Nanobody substitutions against a Streptosporangiaceae oxidoreductase

Target sequence: MAVVERDDVRRLLESPAPDATLVLVEGRCEVVPGDAADGLVIASRRDLEDEVGGEDLDDGQLGRLADRLDSVVRDLGA

Starting nanobody (VHH): EVQLVESGGGVVQPGRSLRLSCAASGFSIRVYIMHWVRQAPGKGLEWIGNIETDGDTNYNPSLKSLVTISRDDSTNTLYLQMNSLRAEDTAIYYCARESMLTGILDYWGKGTLVTVSS

Predicted structure:
């Protein structure tokens, strides 16, 4: 079961804060401001900006991002 | 602005070891699959290996016993350790970042030259 899903990525990319951060808290992904990161940091919106450029990613592209970020969670999950 | 800067190259004697560094800026190195690639004079690109976002490393089978890739997330730096260097290891060594969307190596450093010579 993937921890990072397309909707999590969408929420991160749609955040108005450029330092918005996807974090793992009690087994769930949350999007928080960068200075409020309270848990295991997965990735910031800034980390993805040059990949995405704009905001019109299709479901396949969101899925690929989610899969890659889910791999980051596996490294953190110990 | 995404930027990769390799360093640590130079002239070394055969049999010696050398560690190369790749300083990344504009992104967190932990989030991307990172690669080392080299190009010997007059030759094509030769893939050395990568480090995946989960920390797993993969190596070119012909180089596996001679190289180690690691990273330091706190300094945002990728490393290539090379042992038992030989003349055929003379090359420009590049670090490169793999796109999450395409899998293509989309950002490269300018390279650092390693010359193995007695």
């Amino acid at each position: 079961m993937a921890v990072v899903e397309r909707d999590d990525v969408r929420r991160l990319l749609e955040s108005p804060a450029p330092d918005a951060t996807l974090v793992l808290v009690e087994g769930r992904c949350e999007v928080v401001p960068g200075d409020a990161a309270d848990g295991l940091v997965i990735a910031s919106r800034r980390d993805l900006e040059d990949e995405v450029g704009g905001e019109d990613l299709d479901d396949g592209q969101l899925g690929r991002l989610a899969d890659r970020l889910d791999s980051v969670v596996r490294d953190l999950g110990a | 602005e995404v930027q990769l800067v390799e360093s640590g190259g130079g002239v070394v004697q055969p049999g010696r070891s050398l560690r190369l560094s790749c300083a990344a800026s504009g992104f967190s190195i932990r989030v991307y699959i990172m690669h080392w690639v080299r190009q010997a004079p007059g030759k094509g690109l030769e893939w050395i290996g990568n480090i995946e976002t989960d920390g797993d490393t993969n190596y070119n089978p012909s180089l596996k016993s001679l190289v180690t890739i690691s990273r330091d997330d706190s300094t945002n730096t990728l490393y290539l350790q090379m042992n038992s260097l030989r003349a055929e290891d003379t090359a420009i060594y590049y670090c490169a970042r793999e796109s999450m969307l395409t899998g293509i190596l989309d950002y490269w450093g300018k390279g650092t030259l390693v010359t193995v010579s007695s």

The target was an FAD-dependent pyridine nucleotide-disulfide oxidoreductase from Streptosporangiaceae, or possibly one domain of it. The largely helical site combined an acidic patch (D47, D50, E51), hydrophobic residues (I42, L48, L65, V72), basic R64 and R68, and another acid, D75. The starting binder approached the acidic patch with CDR1 and CDR3, laid CDR3 against target L65, and reached target V72 with CDR2.

All structures and effects on binding here came from computation, so they are plausible estimates rather than measurements. Numbering is sequential along each chain, not by an antibody scheme, and every substitution was in the binder.

1. The first round changed D to S at position 54 (CDR2) and G to L at position 103 (CDR3). D54 had grazed target S71 and D75, and G103 had grazed target R68. With both substitutions, the binder was predicted to grip the target better, and it became the current lead. The S54 backbone and binder T53 now hydrogen-bonded to target D75, while L103 still only brushed target R68. Binder Y32 gained a hydrogen bond to target E51, but salt bridges from binder R71 to target D75 and binder R97 to target E51 were lost. Removing an acid near target D75 may have helped, though neither substitution was tested alone.

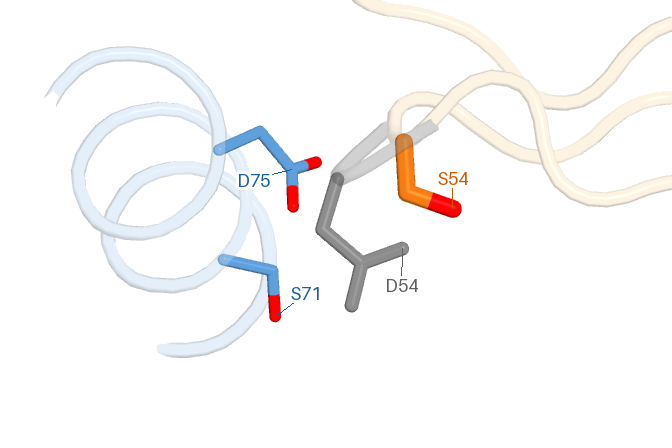
D to S at position 54, with the old side chain in gray, the new one in orange, and target S71 and D75 in blue. Throughout, dashed lines are the polar contacts of just the one model drawn; some don't hold up in repeat predictions, and the text doesn't count them.

2. Next came R to F at position 30 (CDR1) and S to K at position 99 (CDR3). R30 had hydrogen-bonded to the backbone of target I42, and S99 to target E51. These loop substitutions greatly weakened predicted binding. The binder could not be placed reliably. Phenylalanine cannot replace arginine's hydrogen bond, and lysine may have been too long despite its suitable charge.

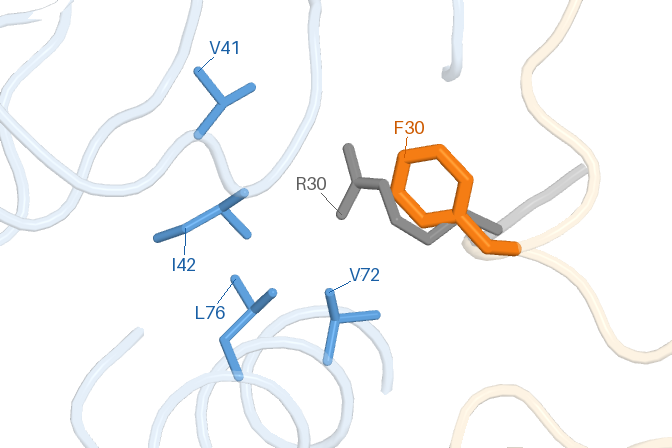
R to F at position 30, overlaid on the earlier pose, with target V41, I42, V72 and L76.

3. This round changed M to V at position 100 and L to E at position 101, both in CDR3. M100 had rested against target L48, E51, L65 and R68, and L101 against target E51, Q61 and L65. Predicted binding worsened sharply, and no dependable pose emerged. Valine probably lacked methionine's reach, while glutamate would have put a negative charge beside target E51.

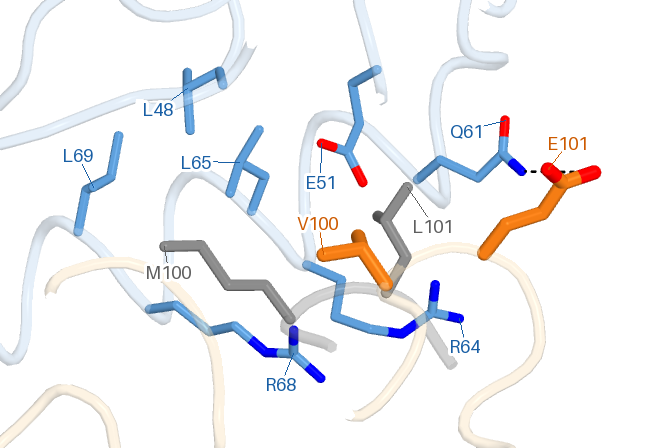
M to V at position 100 and L to E at position 101, with target residues including L48, E51, L65 and R68.

4. The substitutions were S to H at position 28, L to Y at position 101 and Y to R at position 107. S28 had hydrogen-bonded to target D47, L101 had covered target L65, and Y107 had leaned on target D50. With these swapped in, the design ended up a much weaker predicted binder. Its placement was uncertain, so crowding by the new rings was only a possible cause.

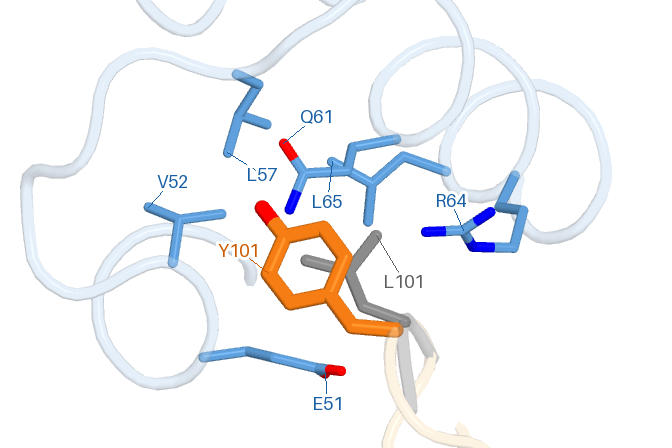
L to Y at position 101, with target E51, V52, L57, Q61, R64 and L65.

5. This round made I to F at position 29 (CDR1) and I to E at position 104 (CDR3). Neither isoleucine had touched the target consistently. The predicted affinity trailed that of the current lead. Neither new residue made a steady contact, but binder V2 lost target D50, binder V31 lost target D47, and binder S28 traded its backbone hydrogen bond to target D47 for packing. Binder L103 gained contact with target R64. The effect was probably indirect, through loop shape.

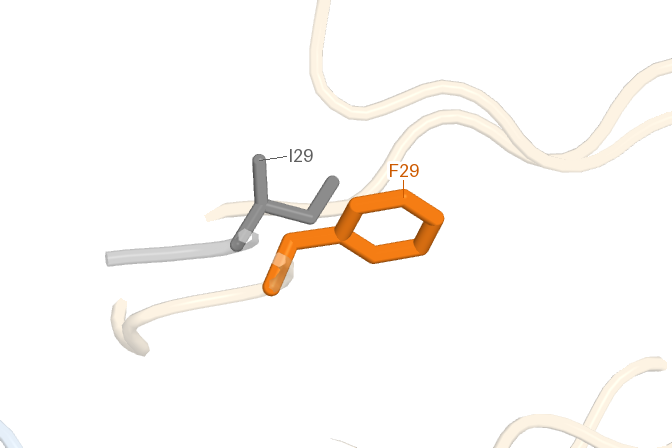
I to F at position 29, with no target residue near enough to draw.

6. The round combined S to N at position 28, S to V at position 99 and L to G at position 101. The serines had hydrogen-bonded to target D47 and E51 respectively, and L101 had touched target E51, Q61 and L65. With these in place, the target was predicted to be engaged far worse than by the current lead. The complex had no trustworthy arrangement, plausibly because the S99 hydroxyl and the leucine side chain were both gone.

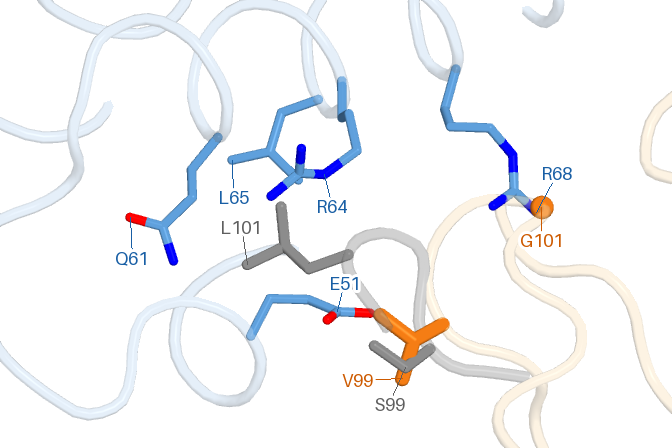
L to G at position 101 and S to V at position 99, overlaid on the earlier pose, with target E51, Q61, R64, L65 and R68.

7. Here the changes were R to F at position 30, V to R at position 31 and M to N at position 100. R30 had bonded to the target I42 backbone, V31 had touched target D47, and M100 had reached target L48 and L65. This binder was expected to grip far worse. Its contacts could not be assigned, but a short, polar asparagine seemed a poor match for the target leucines.

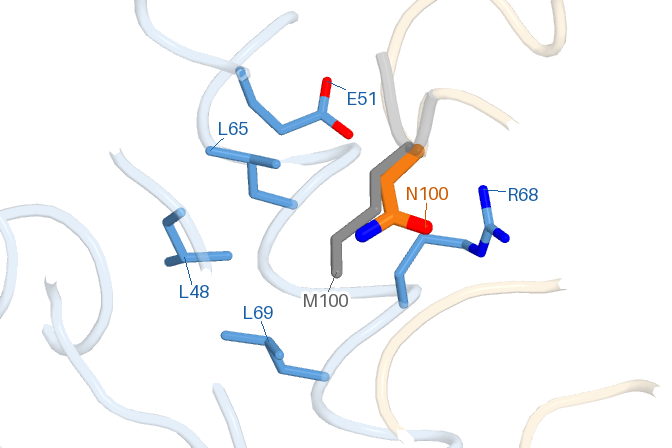
M to N at position 100, overlaid on the earlier pose, with target L48, E51, L65, R68 and L69.

8. The next pair was L to D at position 101 and Y to N at position 107. L101 had lain against target E51, Q61 and L65, and Y107 against target D50. These CDR3 substitutions severely weakened modelled binding and left the pose unresolved. Aspartate may have both sacrificed hydrophobic contact and repelled target E51.

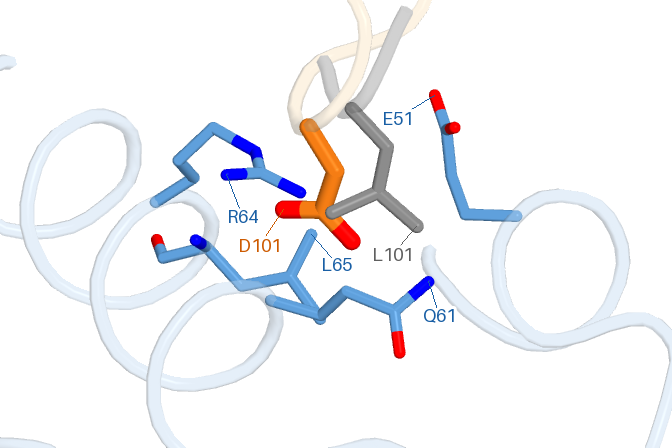
L to D at position 101, overlaid on the earlier pose, with target E51, Q61, R64 and L65.

9. This round tried R to V at position 30 and L to H at position 101. R30 had bonded to the target I42 backbone, and L101 had sat against target L65. Computed binding worsened greatly, with no reliable placement. Valine offers no side-chain hydrogen bond and histidine is more polar than leucine, so either could have contributed.

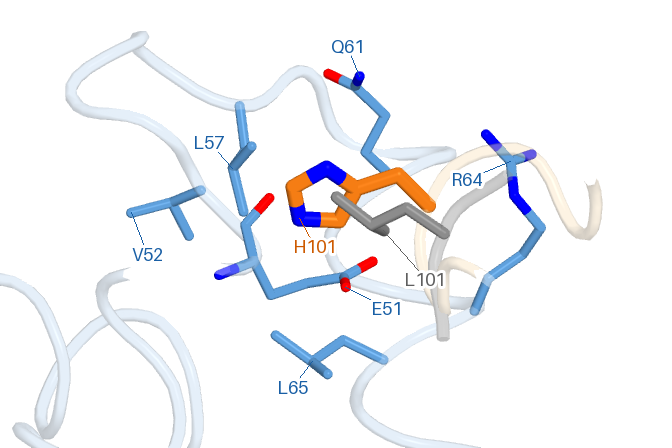
L to H at position 101, with target E51, V52, L57, Q61, R64 and L65.

10. The substitutions were R to S at position 97 and L to F at position 101. R97 had formed a salt bridge with target D50, and L101 had contacted target E51, Q61 and L65. The swap produced a far weaker predicted binder of uncertain orientation. Phenylalanine kept position 101 hydrophobic, which suggested that its shape, the lost positive charge, or both mattered.

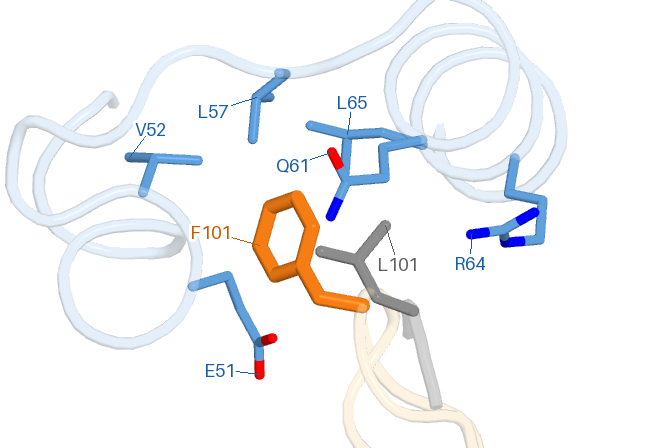
L to F at position 101, with target E51, V52, L57, Q61, R64 and L65.

11. This round combined Y to R at position 32 (CDR1), S to N at position 99 and I to E at position 104. Y32 had hydrogen-bonded to target E51 and the target D47 backbone, S99 had bonded to target E51, and I104 had lacked a steady partner. The predicted affinity exceeded that of the current lead, and all three were carried forward. In a shifted pose, R32 formed salt bridges with target D47 and E51, N99 bonded to the target E51 backbone, and E104 made no lasting contact. Binder R30, V31 and R97 gained contacts with target L76, I42 and D47 respectively, while binder S28 lost its bonds to target D47 and binder V2 left target D50. Positive charge facing the acidic patch was a likely contributor, though it was not isolated.

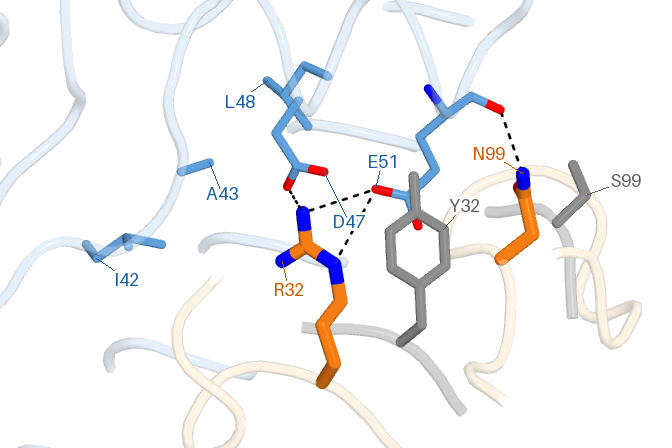
Y to R at position 32 and S to N at position 99, with target I42, A43, D47, L48 and E51.

12. Next were S to D at position 54, N to D at position 99 and L to P at position 105. S54 had skimmed target D75, N99 had bonded to the target E51 backbone, and L105 had made no regular contact. With these in place, modelled engagement was far worse than for the current lead. No credible pose was found. Both aspartates would have faced target acids, and proline may have distorted CDR3.

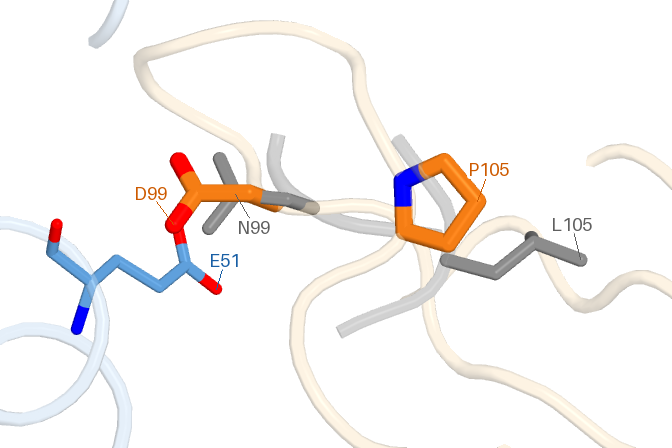
N to D at position 99 and L to P at position 105, with target E51.

13. In CDR2, the round changed E to Q at position 52 and D to N at position 56. Neither acid had contacted the target steadily. This binder was predicted to grip much worse. The amides made no steady contacts either, so the interface did not explain the result.

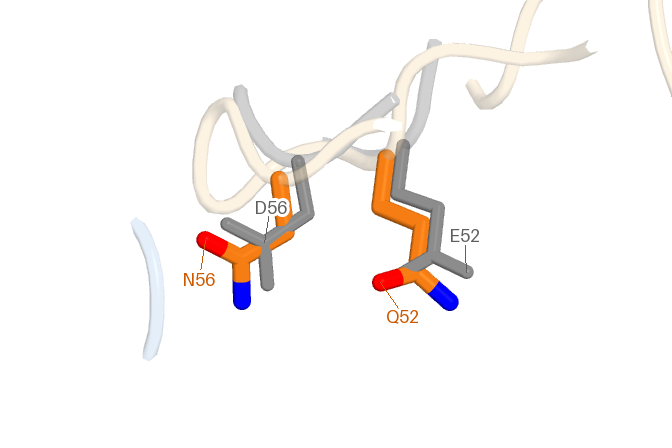
E to Q at position 52 and D to N at position 56, with no target residue near enough to draw.

14. The substitutions were V to I at position 31, N to H at position 99 and L to G at position 103. V31 had touched target I42 and V72, N99 target E51, and L103 target R68. These CDR1 and CDR3 changes greatly weakened predicted binding. The pose was unreliable, but added bulk at 31 and 99 or lost packing at 103 could have been responsible.

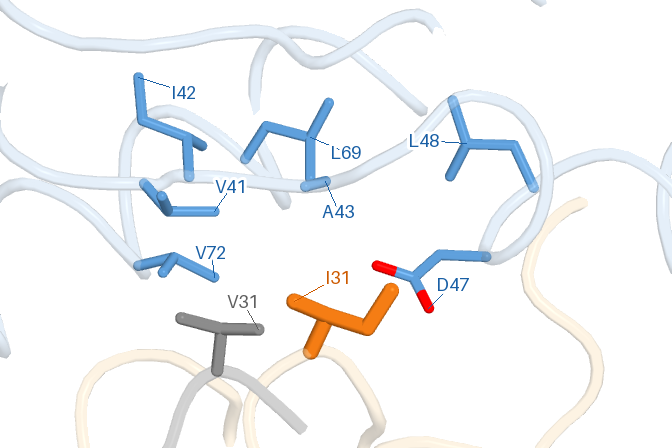
V to I at position 31, with target residues including I42, D47, L69 and V72.

15. This round paired R to Y at position 32 with D to N at position 56. R32 had formed salt bridges with target D47 and E51, while D56 had no consistent partner. Expected binding worsened steeply, and the binder found no clear placement. Losing those bridges was a plausible cause, but N56 had also appeared in the large drop of round 13.

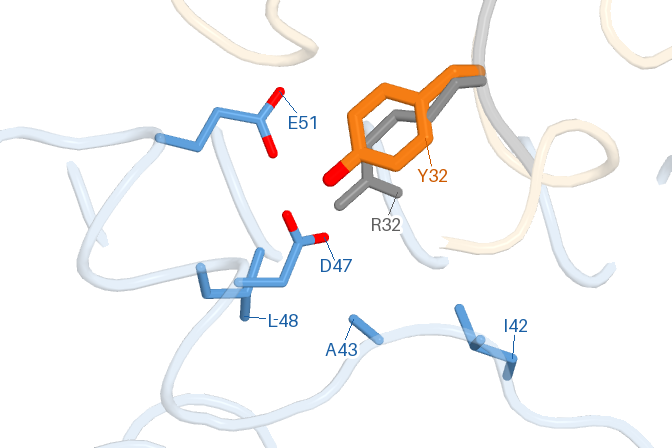
R to Y at position 32, overlaid on the earlier pose, with target I42, A43, D47, L48 and E51.

16. The round made V to I at position 31, S to N at position 54 and L to G at position 103. V31 had met target I42 and V72, S54 had grazed target D75, and L103 had rested on target R68. The design ended up a much weaker predicted binder. The pose moved: I31 met target D47, L69 and V72, N54 lay against target D75, and G103 had no steady contact. Despite some new polar contacts, binder R32 lost its salt bridge to target D47, binder T53 its hydrogen bond to target D75, and binder R30 its contact with target L76. Together with round 14, this cast suspicion on I31, G103 or both.

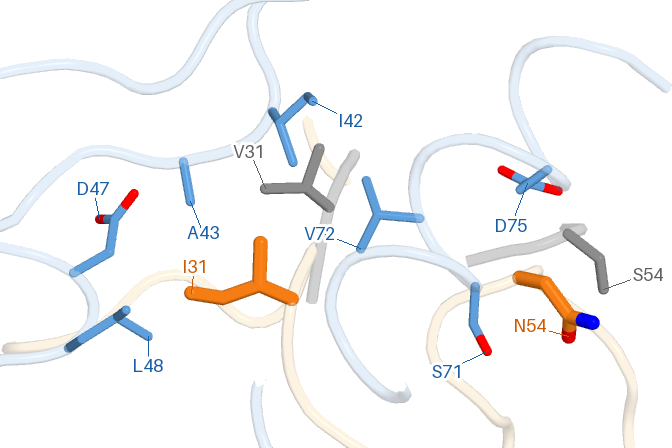
V to I at position 31 and S to N at position 54, with target residues including I42, D47, V72 and D75.

17. This round changed E to Q at position 52 and D to G at position 106 (CDR3). E52 had lacked a steady partner, and D106 had just brushed target E51. The predicted affinity far exceeded that of the current lead, and both were kept. Neither new residue contacted the target steadily, while binder L101 gained packing with target L65 and binder M100 lost it with target E51. Removing an acid near target E51 may have eased repulsion. Q52 had accompanied a predicted loss in round 13, but neither substitution was tested alone.

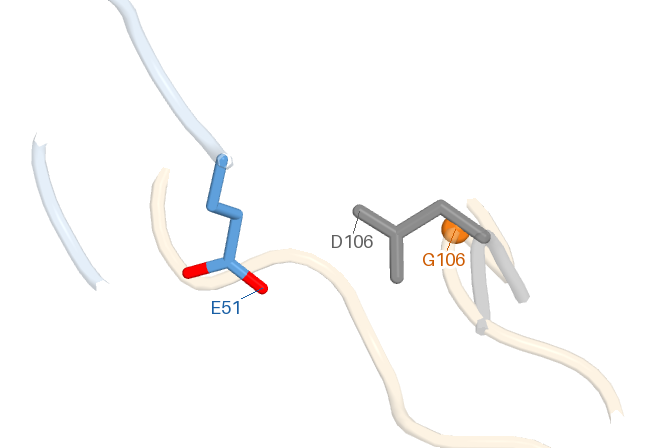
D to G at position 106, with target E51.

The round 17 design was the best overall, with a confidently modelled interface and far better predicted binding than the start. It carried S54 and L103 from round 1, R32, N99 and E104 from round 11, and Q52 and G106 from round 17.

Final sequence: EVQLVESGGGVVQPGRSLRLSCAASGFSIRVRIMHWVRQAPGKGLEWIGNIQTSGDTNYNPSLKSLVTISRDDSTNTLYLQMNSLRAEDTAIYYCARENMLTLELGYWGKGTLVTVSS

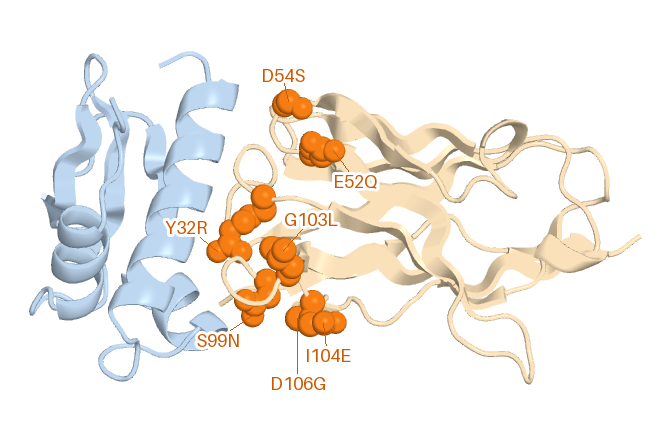
The final complex, with the target in pale blue, the binder in pale orange, and side chains that differ from the start as orange spheres.

The predictions favored a binder that met target D47 and E51 with arginines at positions 32 and 97 and a compact, neutral hydrogen-bonding residue at 99. They favored hydrophobic packing alongside: binder M100 and L101 around target L65, binder V31 on target I42 and V72, and binder L103 along target R68. Binder R30 covered target L76, and the small polar T53 and S54 suited target D75. They argued against acids at binder positions 54, 99, 101 and 106, all near target acids, and against replacing binder R30, M100, L101 or D56. Because substitutions always came in groups, these preferences for single positions remained inferences.